Biochemist: How does an antibody grip a mostly helical surface where acidic and basic side chains sit side by side, with few hydrophobic ones among them? That is the problem at this site on holo-[acyl-carrier-protein] synthase from Alphaproteobacteria.

The target sequence is: MILGIGTDICDIRRIEESIEKHGERFLDKIYTPRERNYCDPKSGPATYYAKRWAAKEAVAKALAGARTKSLSWQDVEVSNDPSGRPSIVLHRGALKRMNSIMPSGFSGNIHLSLTDDYPYAQAFAVFEAVKLHSP

The starting antibody Fv, numbered sequentially along each chain, is: VH: QVQLKESGPGLVQPSQTLSLTCTVSGFSSPGGRVNWVRQATGRGLEWMGGVYGDGDAAYNSALKSRLTITRDTSKSQVFLKMHSLQSEDTATYYCARLDSALYSDEERRRAWGQGTTVTVSS VL: DIQMTQSPASLSASLGETVTIECRASEDIEGRLAWYQQKPGKSPQLLIYNAQFLVTGVPSRFSGSGSGTQYSLKINSLQSEDVASYFCQHSVSDIKTFGGGTKLELK

In silico complex, binder last:
């Protein structure tokens, strides 16, 4: 059962400009150490950071309901499996928000798709309630 | 081209003020922090402090009372001024980028200047 | 401030040996660790950033590992050009701290 969807487009040049002006302060405020470890060794890291910016925004929109409180940037973390497929890990307030809107007998799952075509990066998130395993 | 270069006096008398200049260019994050690090002969590296492009600075607490680090972004220069020199301040002084967000291996390889040796003779 | 404890302070090894240098942080630095090589009379050079990533041109015999508070630099098959001092440094906070250094010499 789909509980929400979210999308966001991030201008990669905005990420480039923020890095130019603020360096590590910008990145350390927005991205987790795991996200830094994934993006820093990439050719053209700003694109990878922009996709994660868009992902965090898209997930925040997918979890939006009657609540208006924004999520902390690092509470929504993009992770990658060995094949490079992106996934979402929620922490602290973001995890609590997902759990607070979850129907009884269900667990939350967030599907994520990322794309880019310079100068834009885009994310699409689907928030799903999955029925807990029954015998 | 990525470049950091220190310049200043090689010999200074005790109780005088040290003034060093670091010329910095070519980094993809020019607003990132430029740091001063010193090393006495046969000793380890001591972080002294650093300054961001907007002038926000942080200092080693042991040096803070006599140290000022400033930046003129229009001239691509970072300055170190340290008062009340002692013989223990004899060292090689480096300017460096210590940020893991350096985005090319050229930047990483060129993250340190060549250093300038300062002798405080009594 | 985060304290960085580096060991050993000096190390003597033969060509072809494998050596390991340890770095311990007083608190979790989340992989935000750099390793520097300083050859005699030269400025430090970055070898490894974010605990494990080699700068292009650094020989593959160098590797970094660790997490939390415990990190290591490993040199496989020691070469004569590896004679240098090695320093760890965290990048998790505004106040930077280096390890005390390890002087590597050939036997």
């Amino acid at each position: 059962m789909i509980l929400g969807i979210g999308t966001d487009i991030c201008d990669i040049r905005r990420i480039e400009e923020s890095i130019e002006k603020h360096g590590e302060r910008f990145l350390d405020k927005i991205y987790t150490p795991r996200e830094r470890n994934y993006c820093d060794p990439k050719s053209g890291p700003a694109t990878y950071y922009a996709k994660r910016w868009a992902a965090k925004e898209a997930v925040a929109k997918a979890l939006a309901g009657a609540r208006t409180k924004s999520l902390s940037w690092q509470d929504v973390e993009v992770s990658n499996d060995p094949s490079g497929r992106p996934s979402i890990v929620l922490h602290r307030g973001a995890l609590k928000r997902m759990n607070s809107i979850m129907p009884s007998g269900f667990s939350g799952n967030i599907h994520l798709s990322l794309t880019d075509d310079y100068p834009y990066a885009q994310a699409f998130a689907v928030f799903e309630a999955v029925k807990l395993h029954s015998p | 081209q990525v470049q950091l270069k220190e310049s200043g006096p090689g010999l200074v008398q005790p109780s005088q003020t040290l003034s060093l200049t670091c010329t910095v260019s070519g980094f993809s994050s020019p607003g990132g922090r430029v740091n001063w690090v010193r090393q006495a002969t046969g000793r380890g590296l001591e972080w002294m402090g650093g300054v961001y492009g907007d002038g926000d600075a942080a200092y080693n607490s042991a040096l803070k009372s006599r140290l000022t680090i400033t930046r003129d972004t229009s001239k691509s220069q970072v300055f170190l001024k340290m008062h009340s020199l002692q013989s223990e301040d004899t060292a090689t002084y480096y300017c460096a980028r210590l940020d893991s967000a350096l985005y090319s291996d050229e930047e990483r390889r060129r993250a340190w200047g060549q250093g300038t040796t300062v002798t405080v003779s009594s | 401030d985060i304290q960085m404890t580096q060991s050993p302070a000096s190390l003597s090894a033969s060509l072809g040996e494998t050596v390991t240098i340890e770095c311990r942080a007083s608190e979790d630095i989340e992989g935000r660790l750099a390793w520097y090589q300083q050859k005699p009379g030269k400025s430090p050079q970055l070898l490894i950033y974010n605990a494990q990533f080699l700068v292009t041109g650094v020989p593959s015999r160098f590797s970094g590992s660790g997490s939390g508070t415990q990190y290591s630099l490993k040199i496989n098959s020691l070469q004569s050009e590896d004679v240098a001092s090695y320093f760890c440094q965290h990048s998790v906070s505004d106040i930077k701290t280096f390890g005390g250094g390890t002087k590597l010499e050939l036997k």

Structural biologist: Every structure and outcome here is a computational prediction, with no measurement behind it.

Biochemist: What do heavy-chain G32S and D54L do together?

Structural biologist: Predicted binding is much weaker. In the parent sequence, heavy-chain Asp54 forms a salt bridge with target Arg25, while Gly32 grazes target Glu20, Gly23 and Glu24. The design has no reliable bound structure. Leucine cannot keep that bridge, but serine may also crowd the site.

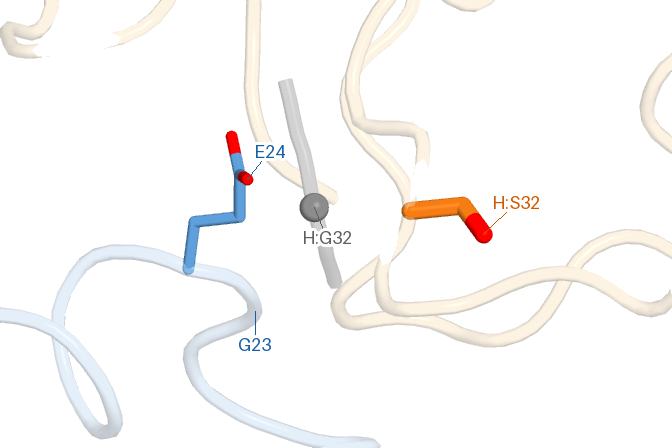
Heavy-chain G32S beside target Gly23 and Glu24, with the old side chain gray, the new one orange and target residues blue. Each close-up shows one of several predicted models, with close polar atoms joined by dashes; some don't hold up in repeat predictions, and the text doesn't count them.

Biochemist: What about heavy-chain S29E with light-chain R32E?

Structural biologist: That is a large predicted loss. Heavy-chain Ser29 originally rests against target Ile19, and light-chain Arg32 pairs with target Asp28, though near target Arg36. The design cannot be placed confidently. Reversing the charge facing Asp28 could cause repulsion, but either edit may contribute.

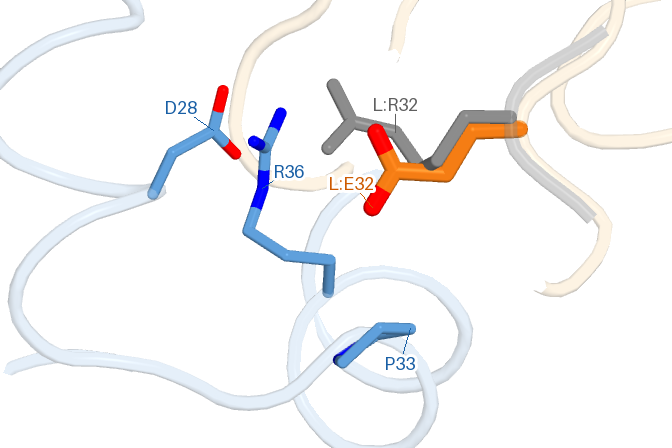
Light-chain R32E laid onto the parent's pose, with target Asp28, Pro33 and Arg36.

Biochemist: And light-chain I95P?

Structural biologist: It is computed to be favorable, and this design becomes the parent sequence. Neither residue at this CDR-L3 position touches the target steadily, and heavy-chain Tyr52 loses its packing against target Glu24, so the contacts do not explain the gain. Proline may stiffen the loop.

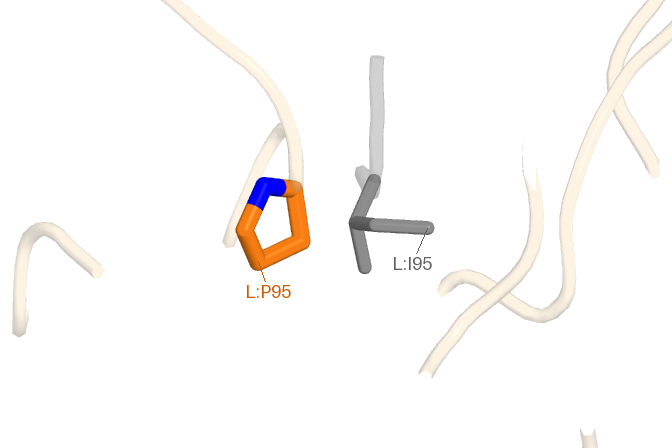
Light-chain I95P, with no target residue near enough to draw.

Biochemist: How do light-chain E30Q and F53Y fare?

Structural biologist: Predicted affinity is higher, and both carry forward. In CDR-L1, Gln30 stays against target Pro33 but trades glutamate's salt bridge with target Arg34 for a backbone hydrogen bond to target Asn37. In CDR-L2, tyrosine covers target Pro41 as phenylalanine does. A neutral amide may suit this spot, though the edits are not separated.

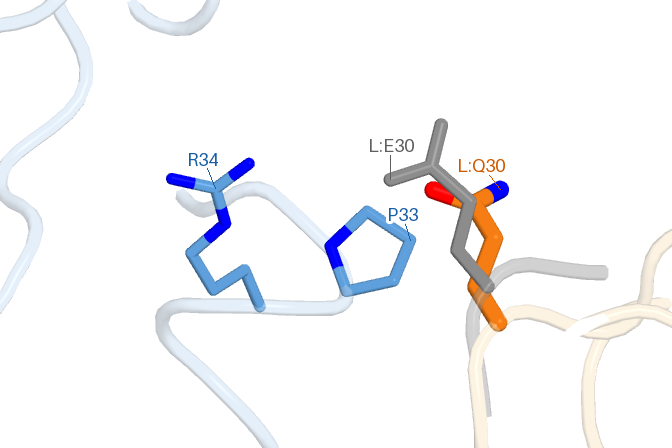
Light-chain E30Q beside target Pro33 and Arg34.

Biochemist: What does heavy-chain Y52R do?

Structural biologist: It is predicted to be strongly deleterious. Tyr52, in CDR-H2, lies against target Arg25, whereas the arginine design yields no dependable pose. An aromatic ring probably makes a better neighbor for Arg25 than another positive charge.

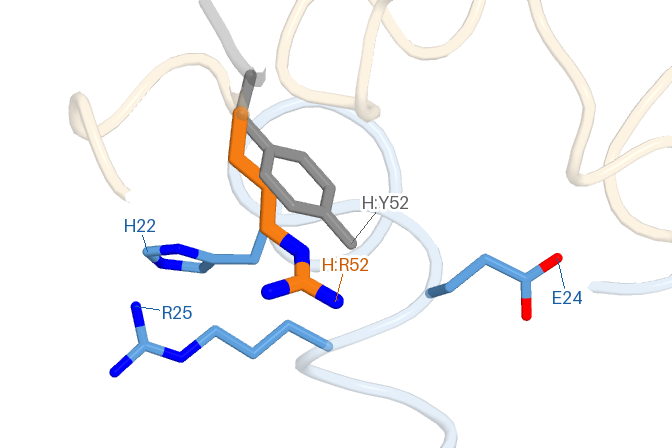
Heavy-chain Y52R with target His22, Glu24 and Arg25.

Biochemist: And heavy-chain S100P with light-chain N50S?

Structural biologist: They bring a predicted gain and join the parent sequence. Both old residues hydrogen-bond to target Asp40, and both bonds go. Heavy-chain Pro100 makes no lasting contact, while light-chain Ser50 keeps the packing against target Asn37 and adds a hydrogen bond to it. That bond, or a stiffer CDR-H3, may outweigh heavy-chain Asp99 coming near the like charges of target Asp28 and Asp40.

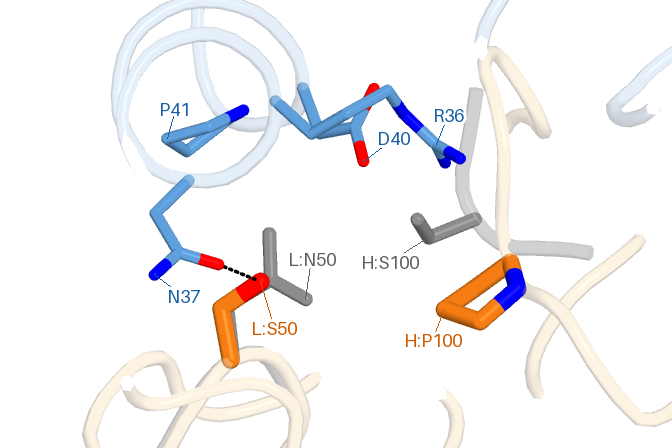
Light-chain N50S and heavy-chain S100P with target Arg36, Asn37, Asp40 and Pro41.

Biochemist: What follows from heavy-chain Y52L plus light-chain S50G?

Structural biologist: Predicted binding is weaker. Leucine still lies against target Arg25, and heavy-chain Asp56 gains packing there, but glycine loses serine's hydrogen bond and only brushes target Asn37. The missing hydroxyl, the missing ring or both could be responsible.

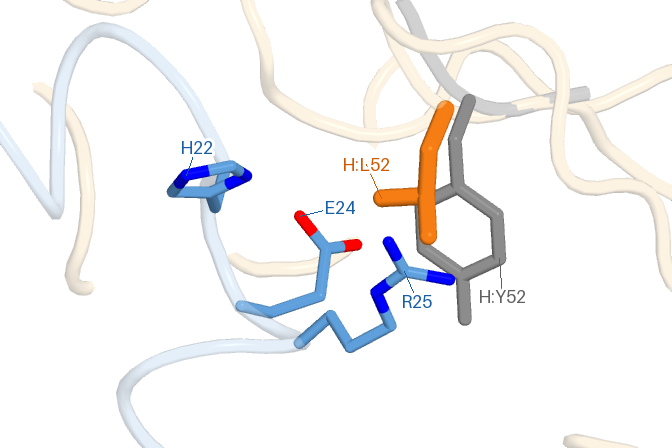
Heavy-chain Y52L with target His22, Glu24 and Arg25.

Biochemist: What about heavy-chain R108A?

Structural biologist: It is predicted to be neutral and is not kept. Arg108, in CDR-H3, scarcely reaches target Asp40, and alanine has no steady contact, so there is apparently little to lose. Heavy-chain Leu102 also comes off target Leu27, without evident cost.

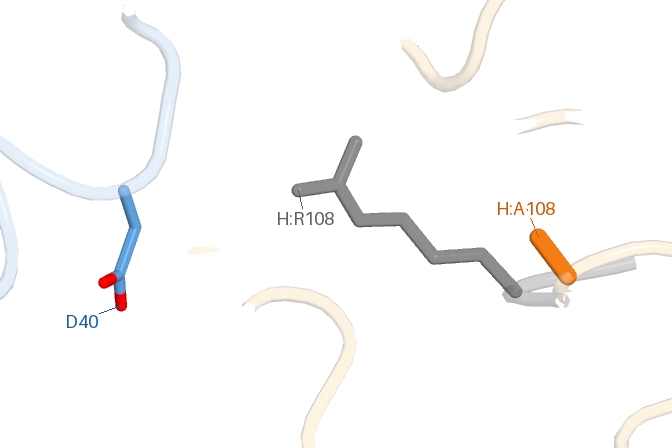
Heavy-chain R108A near target Asp40.

Biochemist: And heavy-chain G31T together with light-chain G31I?

Structural biologist: Predicted affinity is far lower. Threonine keeps a backbone hydrogen bond to target Glu20 and adds another hydrogen bond and packing, while isoleucine presses on target Asn37, which glycine only skims. But the pose shifts. The heavy chain gains contacts with target Glu20, Lys21 and His22, while its Pro30 leaves Glu20 and its Arg33 loses a backbone hydrogen bond to target Glu24. Added bulk at either glycine may displace the antibody.

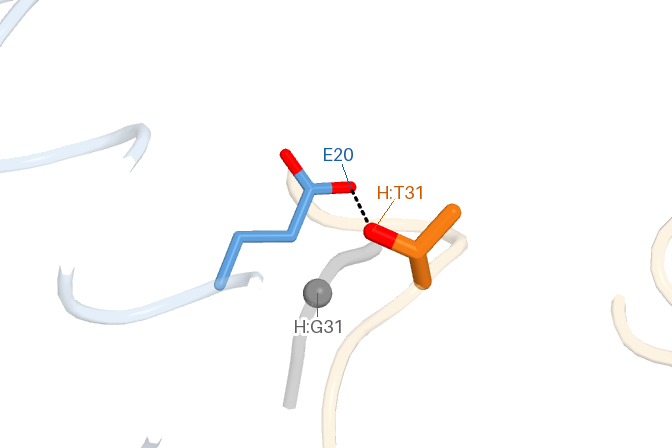
Heavy-chain G31T beside target Glu20, with the old binder laid onto the new pose.

Biochemist: How does heavy-chain R108D compare with the parent sequence?

Structural biologist: Predicted binding is about the same, so arginine stays. Its marginal contact with target Asp40 disappears, and heavy-chain Leu102 again leaves target Leu27. Charge seems to matter little here.

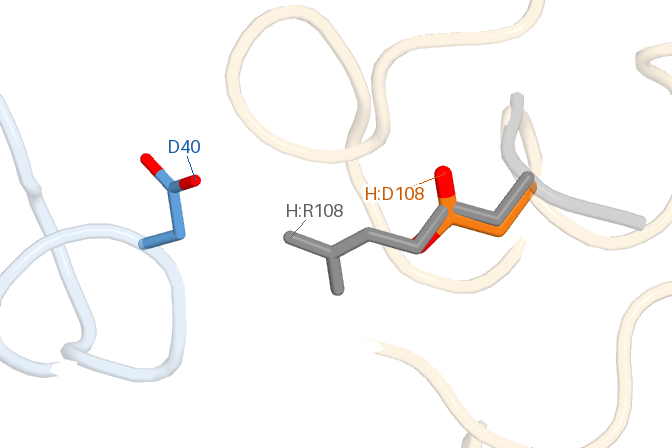
Heavy-chain R108D near target Asp40.

Biochemist: What does light-chain S50E do?

Structural biologist: It is computed to be highly unfavorable. Serine packs and hydrogen-bonds with target Asn37; with glutamate, no trustworthy pose emerges. The longer side chain probably fits poorly and brings negative charge toward target Asp40.

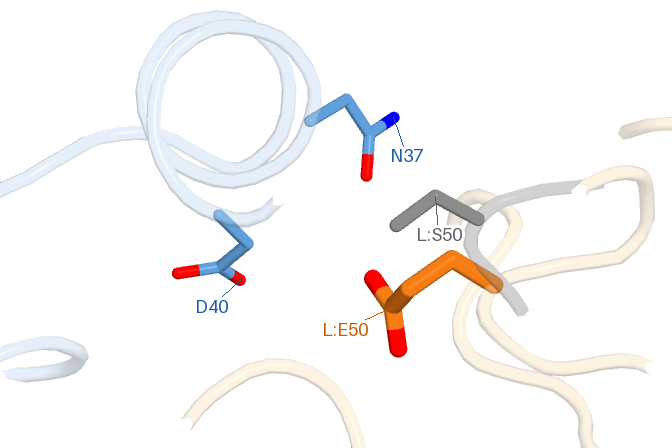
Light-chain S50E with target Asn37 and Asp40.

Biochemist: And heavy-chain A101N with light-chain S50V?

Structural biologist: The pair gives a predicted loss. In CDR-H3, asparagine hydrogen-bonds to target Arg36 and Asp40, which alanine hardly reaches. Valine stays against target Asn37 but lacks serine's hydrogen bond. That fits a need for the hydroxyl, although asparagine may carry its own cost.

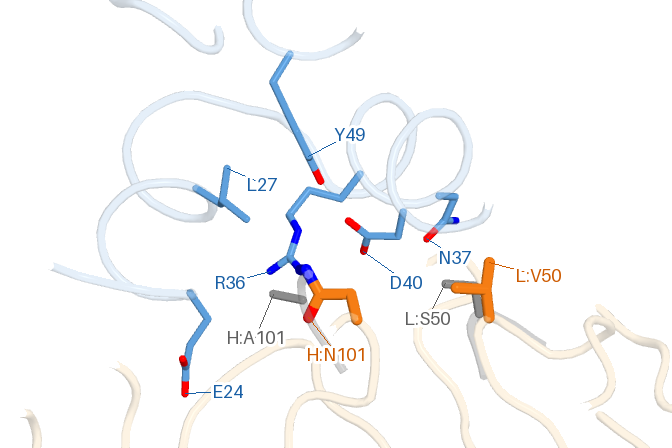
Heavy-chain A101N and light-chain S50V amid target residues including Arg36, Asn37 and Asp40.

Biochemist: What about heavy-chain S29L and Y52D?

Structural biologist: Predicted binding is much weaker. In the parent sequence, heavy-chain Ser29 hydrogen-bonds to the backbone of target Ile19, and Tyr52 meets target Arg25. The new contacts are uncertain because no convincing pose results. Leucine lacks the hydroxyl and aspartate lacks the ring, and either absence could matter.

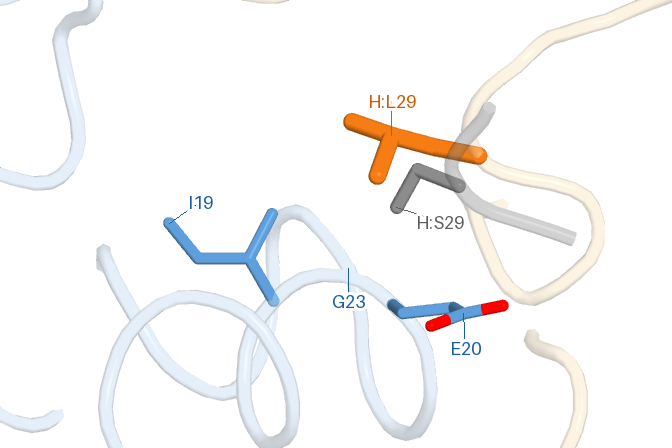
Heavy-chain S29L with target Ile19, Glu20 and Gly23.

Biochemist: How do heavy-chain A101P and light-chain G31K fare?

Structural biologist: Together they are predicted to be neutral, and neither is kept. Proline replaces alanine's faint contacts with packing against target Ile19, Gly23, Glu24 and Leu27. Lysine, like glycine, just grazes target Asn37. The contacts leave unexplained why the extra packing brings no gain.

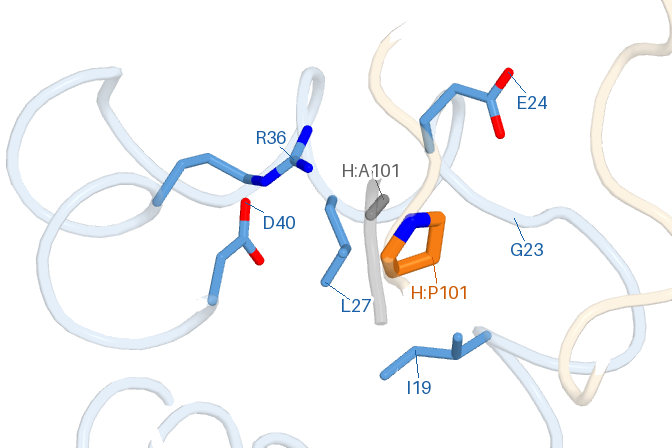
Heavy-chain A101P amid target residues including Ile19, Gly23, Glu24 and Leu27.

Biochemist: And heavy-chain A101D with light-chain Y53K?

Structural biologist: That design suffers a large predicted loss, and its placement is unreliable. Heavy-chain Ala101 sits near target Arg36 and Asp40, so aspartate might be repelled by the latter. Lysine removes the ring covering target Pro41. Neither explanation is isolated.

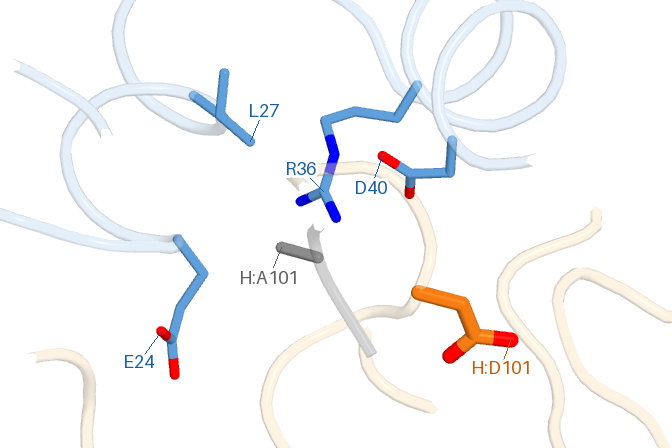
Heavy-chain A101D laid onto the parent's pose, with target Glu24, Leu27, Arg36 and Asp40.

Biochemist: What does heavy-chain G32K do?

Structural biologist: Predicted affinity is lower. This CDR-H1 glycine lightly touches target His22, Gly23 and Glu24. Lysine finds no steady partner, and neighboring heavy-chain Arg33 loses its backbone hydrogen bond to Glu24. Taken with the design containing G32S, this suggests the loop needs glycine's small size or flexibility.

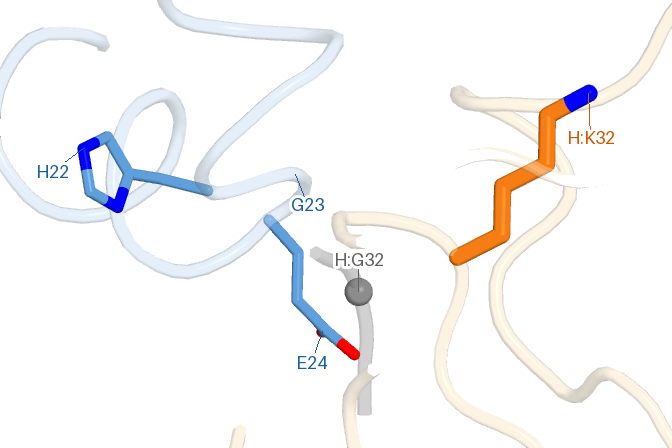
Heavy-chain G32K with target His22, Gly23 and Glu24.

Biochemist: Which design comes out best overall?

Structural biologist: The one carrying heavy-chain S100P and light-chain E30Q, N50S, F53Y and I95P. Its predicted binding is much stronger than the starting antibody's, and its interface is modelled with confidence.

Its sequence is: VH: QVQLKESGPGLVQPSQTLSLTCTVSGFSSPGGRVNWVRQATGRGLEWMGGVYGDGDAAYNSALKSRLTITRDTSKSQVFLKMHSLQSEDTATYYCARLDPALYSDEERRRAWGQGTTVTVSS VL: DIQMTQSPASLSASLGETVTIECRASEDIQGRLAWYQQKPGKSPQLLIYSAQYLVTGVPSRFSGSGSGTQYSLKINSLQSEDVASYFCQHSVSDPKTFGGGTKLELK

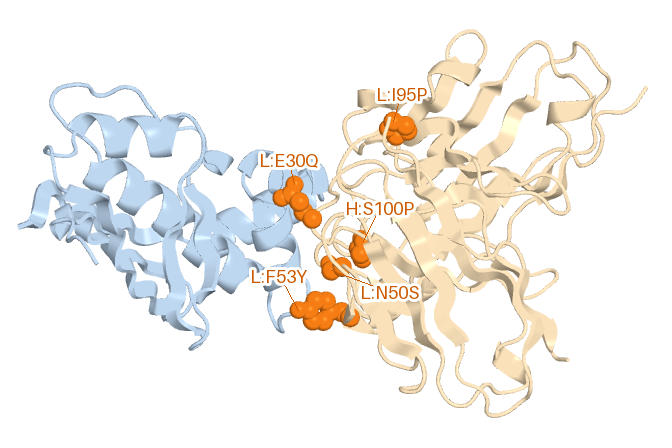
The whole final complex, with the target pale blue, the binder pale orange and side chains that differ from the start as orange spheres.

Biochemist: So what does this target want from a binder?

Structural biologist: On the heavy chain, the predictions favor a compact CDR-H1, with Ser29, Pro30 and Gly31 against target Ile19 and Glu20, and Gly32 beside the backbone hydrogen bond from Arg33 to target Glu24. They favor surrounding target Arg25 with an aromatic residue at heavy-chain 52 and acids at 54 and 56, while heavy-chain Asp99 pairs with target Arg36.

On the light chain, the favored arrangement has Gln30, Arg32 and the small hydroxyl of Ser50 hydrogen-bonding to target Asn37. Arg32 also pairs with target Asp40, and the rings of Tyr49 and Tyr53 cover target Pro41. Proline is favored at light-chain 95 and, alongside N50S, at heavy-chain 100, though neither contacts the target steadily. Heavy-chain 108 appears tolerant.

The predictions argue against arginine at heavy-chain 52, lysine at heavy-chain 32 and glutamate at light-chain 50. Less directly, they discourage removing the light-chain Ser50 hydroxyl or placing branched side chains at position 31 of both chains. On this surface, extra contacts alone do not ensure stronger predicted binding.